# Mutating a nanobody against a DUF3006 domain-containing protein

Target, the DUF3006 domain-containing protein: MLPDGTYTAIVDRIEDGIATLEVDTEDGLSALDIETAELPAEAQTADVVLEITVTDSALADVTPEPEETADRASEAQRRFDRLSKRPPQDDDT

Starting nanobody, numbered sequentially rather than by an antibody scheme: QVQLQESGGGLVQAGGSLRLSCAVSGISIRRYWMYWYRQAPGKQRELVAIINPEGITHYADSAKGRFTISRDNTKNTVYLQMDNLKPEDTAVYYCNAVRLIFDYWGQGTQVTVSS

The two are predicted to dock like this:
């Protein structure tokens, strides 16, 4: 049961009209199941970062965070790309 | 709740092989970027290998040609096969799982390569 407050979460999966959110809390990972229709259209897919507000153990508000989504995805990709690259070799010189 | 448990470390002679495992519970690794890092005494932790959710891999130069990262999403486990080990590979090896805001680490397993 989540206390009232604002949290960062992600859309973990959507199945049978139910979206499962994984919520980052001080006590660890929590899950929240909601109807998919409660999410904005752009958040009705996995791997979207959300800011959510919980009131009385229920979802009161949802805001997608597209910049955070992109920044987090880009960081993972940058680690990946950095390992794939050798130090620059000047093939043109 | 979420646990990454490394195993397979130990003492091995130079030229030998070890297979490390990272068994994960509390999450499904299917959509996670999985990493192996290592840290030798007195040195900074360094990235050794990556496998992305699609199964594509990359390696640090020090590991290329000798180490192979792999994942088995059915067993929720990631592996690091280490061949032709050298004394400079001696370190604590850590598994790391990342998905967007979530970033989880194991406690590490010691690998010691004697000459």
């Amino acid at each position: 049961m989540l206390p009232d407050g604002t949290y960062t979460a992600i859309v973990d999966r959507i199945e049978d009209g139910i979206a499962t959110l994984e919520v980052d809390t001080e006590d660890g990972l929590s899950a929240l199941d909601i109807e998919t229709a409660e999410l904005p259209a752009e958040a009705q897919t996995a791997d979207v970062v959300l800011e959510i507000t919980v009131t009385d153990s229920a979802l009161a508000d949802v805001t997608p965070e597209p910049e955070e989504t992109a920044d987090r995805a880009s960081e993972a990709q940058r680690r990946f790309d950095r390992l794939s690259k050798r130090p620059p070799q000047d093939d043109d010189t | 709740q979420v646990q990454l448990q490394e195993s397979g470390g130990g003492l091995v002679q130079a030229g030998g092989s070890l297979r490390l495992s990272c068994a994960v519970s509390g999450i499904s690794i299917r959509r996670y970027w999985m990493y192996w890092y290592r840290q030798a005494p007195g040195k900074q932790r360094e990235l050794v290998a990556i496998i992305n959710p699609e199964g594509i891999t990359h390696y640090a130069d020090s590991a290329k040609g000798r180490f192979t990262i792999s994942r088995d999403n059915t067993k929720n486990t990631v592996y690091l096969q280490m061949d032709n080990l050298k004394p400079e590979d001696t370190a604590v090896y850590y598994c790391n799982a990342v998905r967007l805001i979530f970033d989880y680490w194991g406690q590490g397993t010691q690998v010691t390569v004697s000459s």

All structures and binding effects described here were computed, not measured.

## Step 1: Arginine 31 to tyrosine, tyrosine 32 to arginine

Together, these CDR1 mutations sharply decreased predicted affinity. Arg31 had only grazed the target's Asp12, Ala46 and Asp47, and Tyr32 its Glu22. Such light contacts did not explain the loss, and the variant could not be placed reliably.

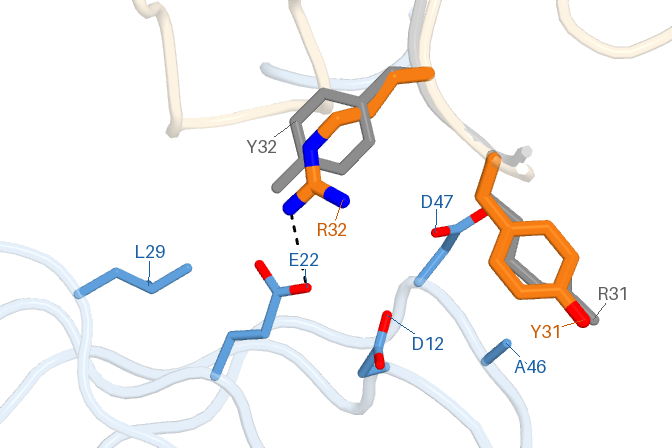
Arginine 31 to tyrosine and tyrosine 32 to arginine, with old side chains gray, new ones orange, and target residues, including Asp12, Glu22 and Asp47, blue. Throughout, dashed lines are the polar contacts of just the one model drawn; the discussion ignores those that don't recur across predictions.

## Step 2: Leucine 100 to alanine

The modelled interaction became much weaker with alanine at this CDR3 position. Leu100 had rested against the target's Ile10, Asp47, Val49 and Arg72. No dependable pose emerged, probably because a methyl group could not fill that space.

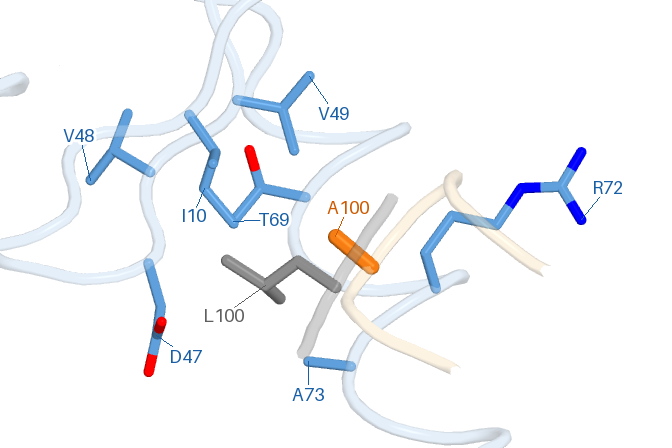
Leucine 100 to alanine, near target Ile10, Asp47, Val49 and Arg72.

## Step 3: Phenylalanine 102 to serine

Serine here had a strongly negative predicted effect. The CDR3 phenylalanine had covered target Ile10, Glu22, Val23, Asp24 and Leu29. A small polar replacement presumably left that patch exposed, although its placement was uncertain.

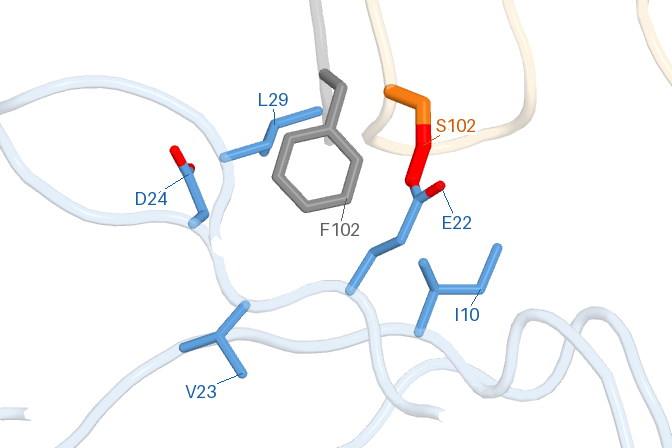
Phenylalanine 102 to serine, near target Ile10, Glu22 and Leu29.

## Step 4: Arginine 99 to histidine

Predicted affinity fell steeply with this CDR3 mutation. Arg99 had formed salt bridges with target Asp12 and Asp47, hydrogen-bonded to the Asp12 backbone and touched Ile10. The variant had no reliable pose, but histidine, shorter and mostly neutral, seemed unlikely to preserve those bridges.

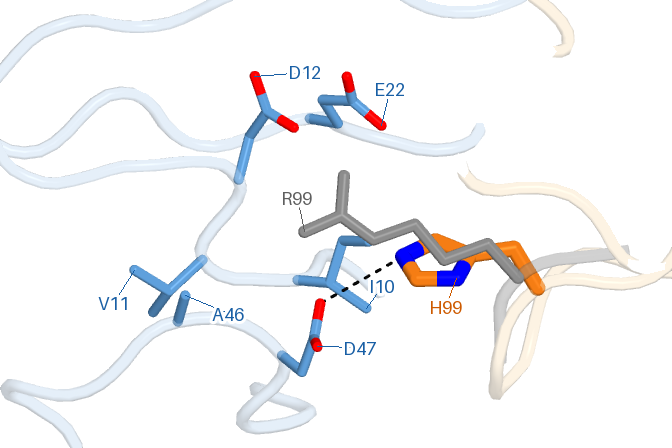
Arginine 99 to histidine, near target Asp12 and Asp47.

## Step 5: Leucine 100 to arginine, phenylalanine 102 to methionine

This pair greatly weakened the modelled interaction and left the pose unresolved. Both original residues had contacted target Ile10. Added charge near target Arg72 or the missing aromatic ring could have been responsible.

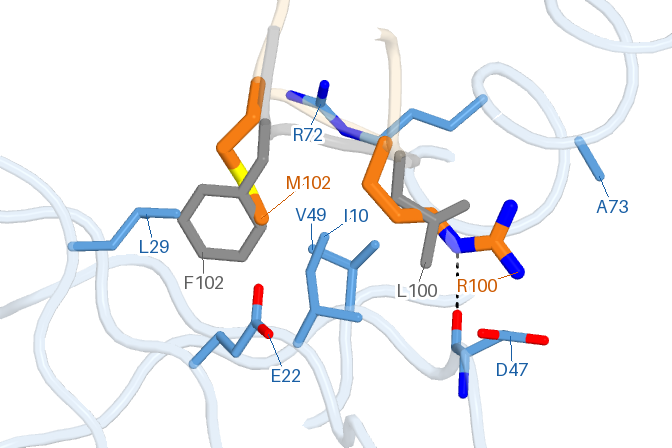
Leucine 100 to arginine and phenylalanine 102 to methionine, near target Ile10, Leu29 and Arg72.

## Step 6: Isoleucine 50 to tyrosine

The predicted effect of this CDR2 mutation was strongly negative. Ile50 had sat against Arg79, Phe80 and Leu83 on a target helix. Tyrosine may have crowded that surface, though no trustworthy pose showed it.

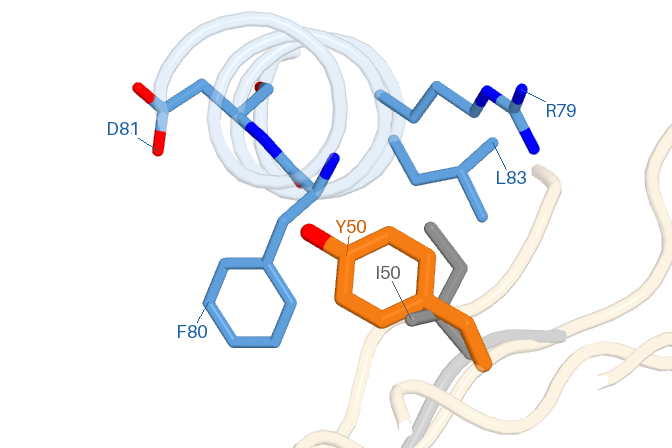
Isoleucine 50 to tyrosine, overlaid on the earlier design's pose, near target Arg79, Phe80 and Leu83.

## Step 7: Isoleucine 101 to proline

Proline in CDR3 caused a large decrease in predicted affinity. Ile101 had lain against the target's strand residues Thr8, Ala9, Ile10 and Val49. The variant's placement was unclear; proline may have both reduced that packing and distorted the loop.

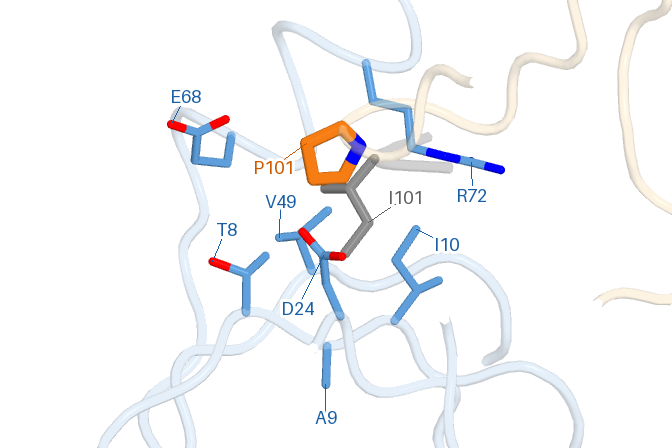
Isoleucine 101 to proline, near target Thr8, Ala9, Ile10 and Val49.

## Step 8: Leucine 100 to aspartate

With aspartate, the modelled interaction was far weaker and lacked a convincing pose. Burying a charge where leucine had met target Ile10 and Val49, beside the acidic Asp47, was probably costly. The starting design remained the parent sequence.

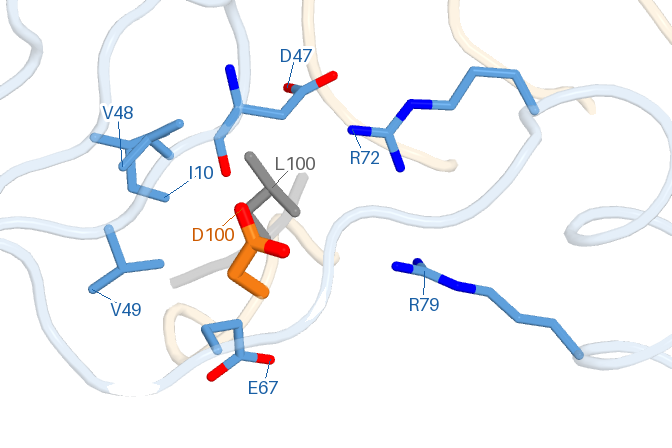
Leucine 100 to aspartate, near target Ile10, Asp47 and Val49.

## Step 9: Methionine 34 to phenylalanine

Predicted affinity increased with this CDR1 mutation, which entered the parent sequence. Neither side chain made steady contact with the target. Elsewhere, however, the nanobody's Gln1 and Tyr35 gained hydrogen bonds to the target backbone at Asp27 and Ala76, respectively, and its Arg99 gained a salt bridge with target Glu22. Phenylalanine may have acted indirectly, by adjusting packing within the nanobody.

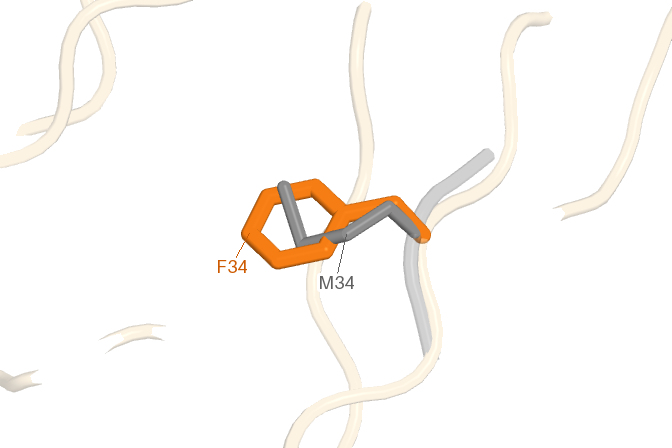
Methionine 34 to phenylalanine, with no target residue close enough to draw.

## Step 10: Histidine 58 to asparagine

Asparagine at this CDR2 position strengthened the modelled interaction and was carried forward. His58 had leaned against target Phe80, Leu83 and Ser84. Asn58 still packed against the first two and added hydrogen bonds to Ser84 and the Phe80 backbone. Its compact amide seemed suited to the polar groups at the helix end.

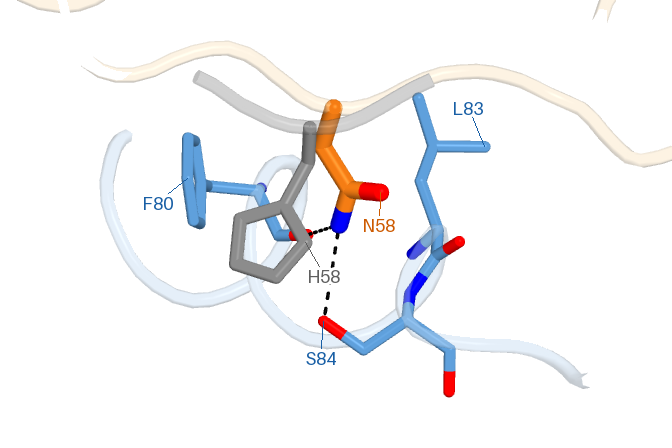
Histidine 58 to asparagine, near target Phe80, Leu83 and Ser84.

## Step 11: Tyrosine 35 to arginine, threonine 57 to serine

The combined predicted effect was positive, and both mutations joined the parent sequence. In CDR1, Arg35 lay against target Arg79 as tyrosine had, but brought two positive charges close together. In CDR2, Ser57 merely brushed target Phe80, like threonine before it. These contacts did not explain the gain, and neither mutation could be credited alone.

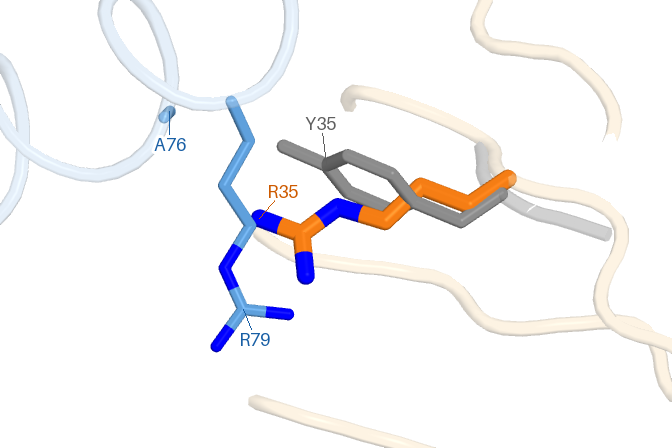
Tyrosine 35 to arginine, near target Ala76 and Arg79.

## Step 12: Arginine 99 to serine

Serine lowered predicted affinity dramatically. Arg99 had bridged target Asp12, Glu22 and Asp47, whereas Ser99 made no lasting contact. The nanobody's Arg31 picked up a salt bridge to target Asp47, and its Tyr32 a hydrogen bond and packing with target Glu22. These apparently could not replace one arginine engaging all three acids.

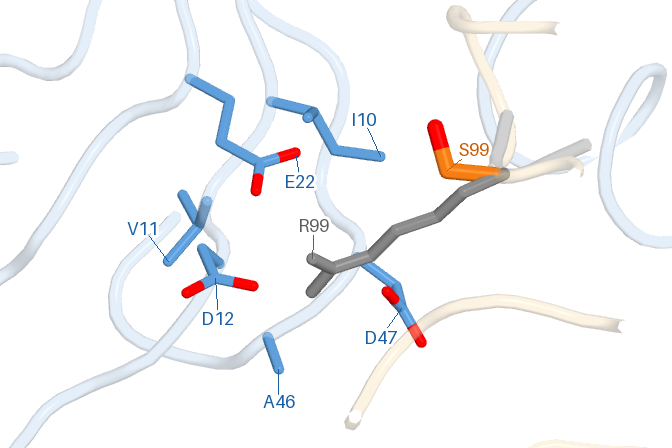
Arginine 99 to serine, near target Asp12, Glu22 and Asp47.

## Step 13: Isoleucine 50 to tyrosine

On the updated parent sequence, this mutation weakened the modelled interaction. Tyr50 kept isoleucine's contacts with target Arg79, Phe80 and Leu83 and added a hydrogen bond to the Ala76 backbone, while nanobody Asn58 lost its bond to target Ser84. The ring's bulk may have cost more than its new bond supplied.

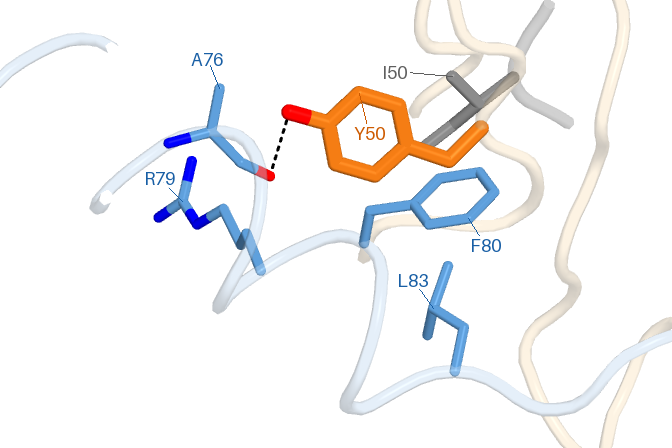
Isoleucine 50 to tyrosine, near target Ala76, Arg79, Phe80 and Leu83.

## Step 14: Arginine 35 to tyrosine, leucine 100 to isoleucine

A large drop in predicted affinity followed this pair. Tyr35 still met target Arg79. Ile100 gained a hydrogen bond from its backbone to target Arg72 but lost leucine's contact with Val49. The nanobody also lost the Asn58 bond to target Ser84 and the Arg99 bridge to target Glu22. Either mutation, or both, could have caused the decline.

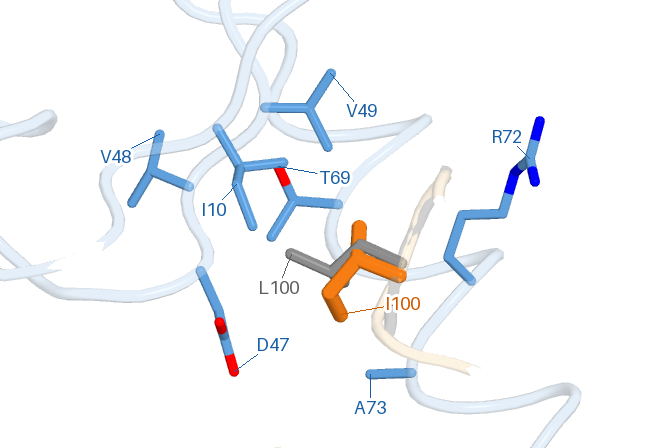
Leucine 100 to isoleucine, near target Ile10, Val49 and Arg72.

## Step 15: Isoleucine 56 to valine

Predicted affinity was essentially unchanged by this CDR2 mutation, which was not kept. Valine settled against target Phe80, which isoleucine had only skimmed, while nanobody Asn58 lost its hydrogen bond to target Ser84. The two changes may have cancelled out, or both mattered little.

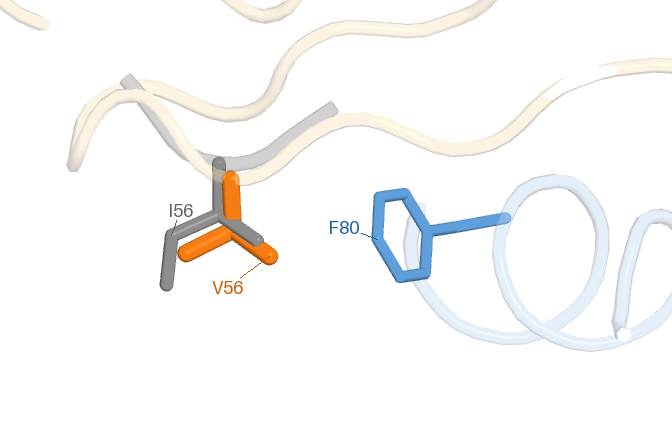
Isoleucine 56 to valine, near target Phe80.

## Step 16: Leucine 100 to asparagine

Asparagine made the modelled interaction much weaker, with no credible pose. Being neutral and close to leucine in size, it suggested that the site around target Ile10 and Val49 needed a nonpolar partner.

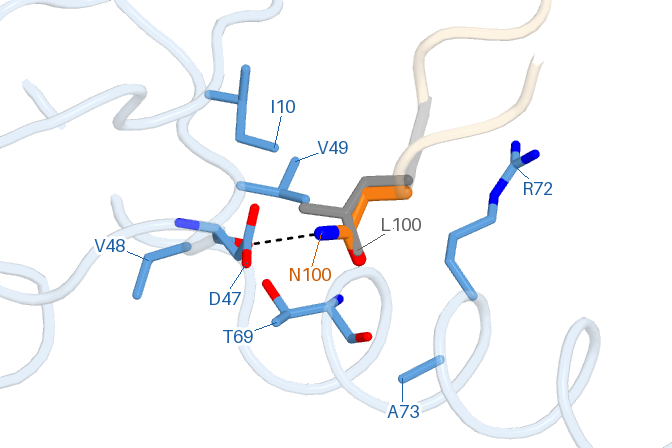
Leucine 100 to asparagine, near target Ile10, Asp47, Val49 and Arg72.

## Step 17: Tyrosine 32 to tryptophan

This CDR1 mutation had a roughly neutral predicted effect, so the parent sequence stayed. Tyrosine's faint contact with target Glu22 gave way to tryptophan packing against Leu29, and nanobody Phe102 gained contact with target Val23. The extra packing brought no evident benefit.

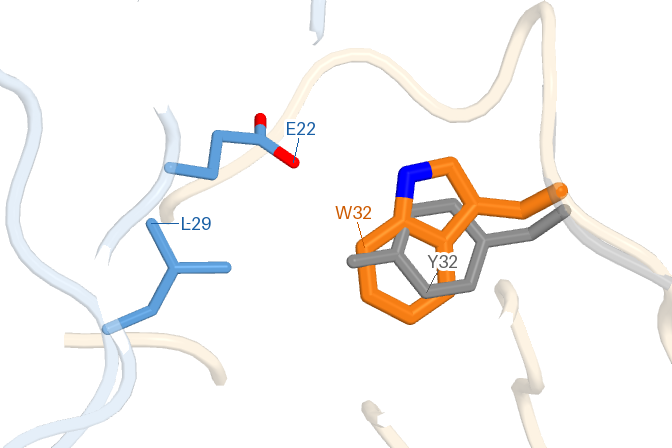
Tyrosine 32 to tryptophan, near target Glu22 and Leu29.

## The final design

The best design overall: QVQLQESGGGLVQAGGSLRLSCAVSGISIRRYWFRWYRQAPGKQRELVAIINPEGISNYADSAKGRFTISRDNTKNTVYLQMDNLKPEDTAVYYCNAVRLIFDYWGQGTQVTVSS

It carried methionine 34 to phenylalanine, tyrosine 35 to arginine, threonine 57 to serine and histidine 58 to asparagine. Its predicted affinity was far higher than the starting design's, and its interface was modelled with confidence.

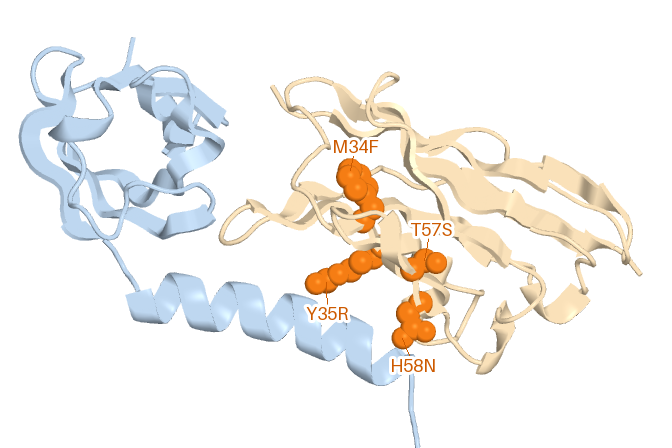
The final complex, with the target pale blue, the nanobody pale orange and the mutated side chains as orange spheres.

## What this target wants from a binder

On the target's strands, the predictions favored an intact CDR3: a long, positive Arg99 for the acidic cluster of Asp12, Glu22 and Asp47, aliphatic Leu100 and Ile101 over target Ile10 and Val49, and aromatic Phe102 reaching target Leu29. Every variant that altered these four positions fared far worse.

Along the target helix, they favored nonpolar packing from the nanobody's Trp33, Leu47 and Ile50 around target Phe80 and Leu83, although Trp33 and Leu47 were never varied. They also preferred a small amide at nanobody position 58, phenylalanine at the noncontacting position 34, and Arg35 with Ser57 as a pair.

The changes to avoid, by these predictions, were losing arginine at nanobody position 99, small, polar or charged residues at 100, proline at 101, a small polar residue at 102 and a bulky tyrosine at 50.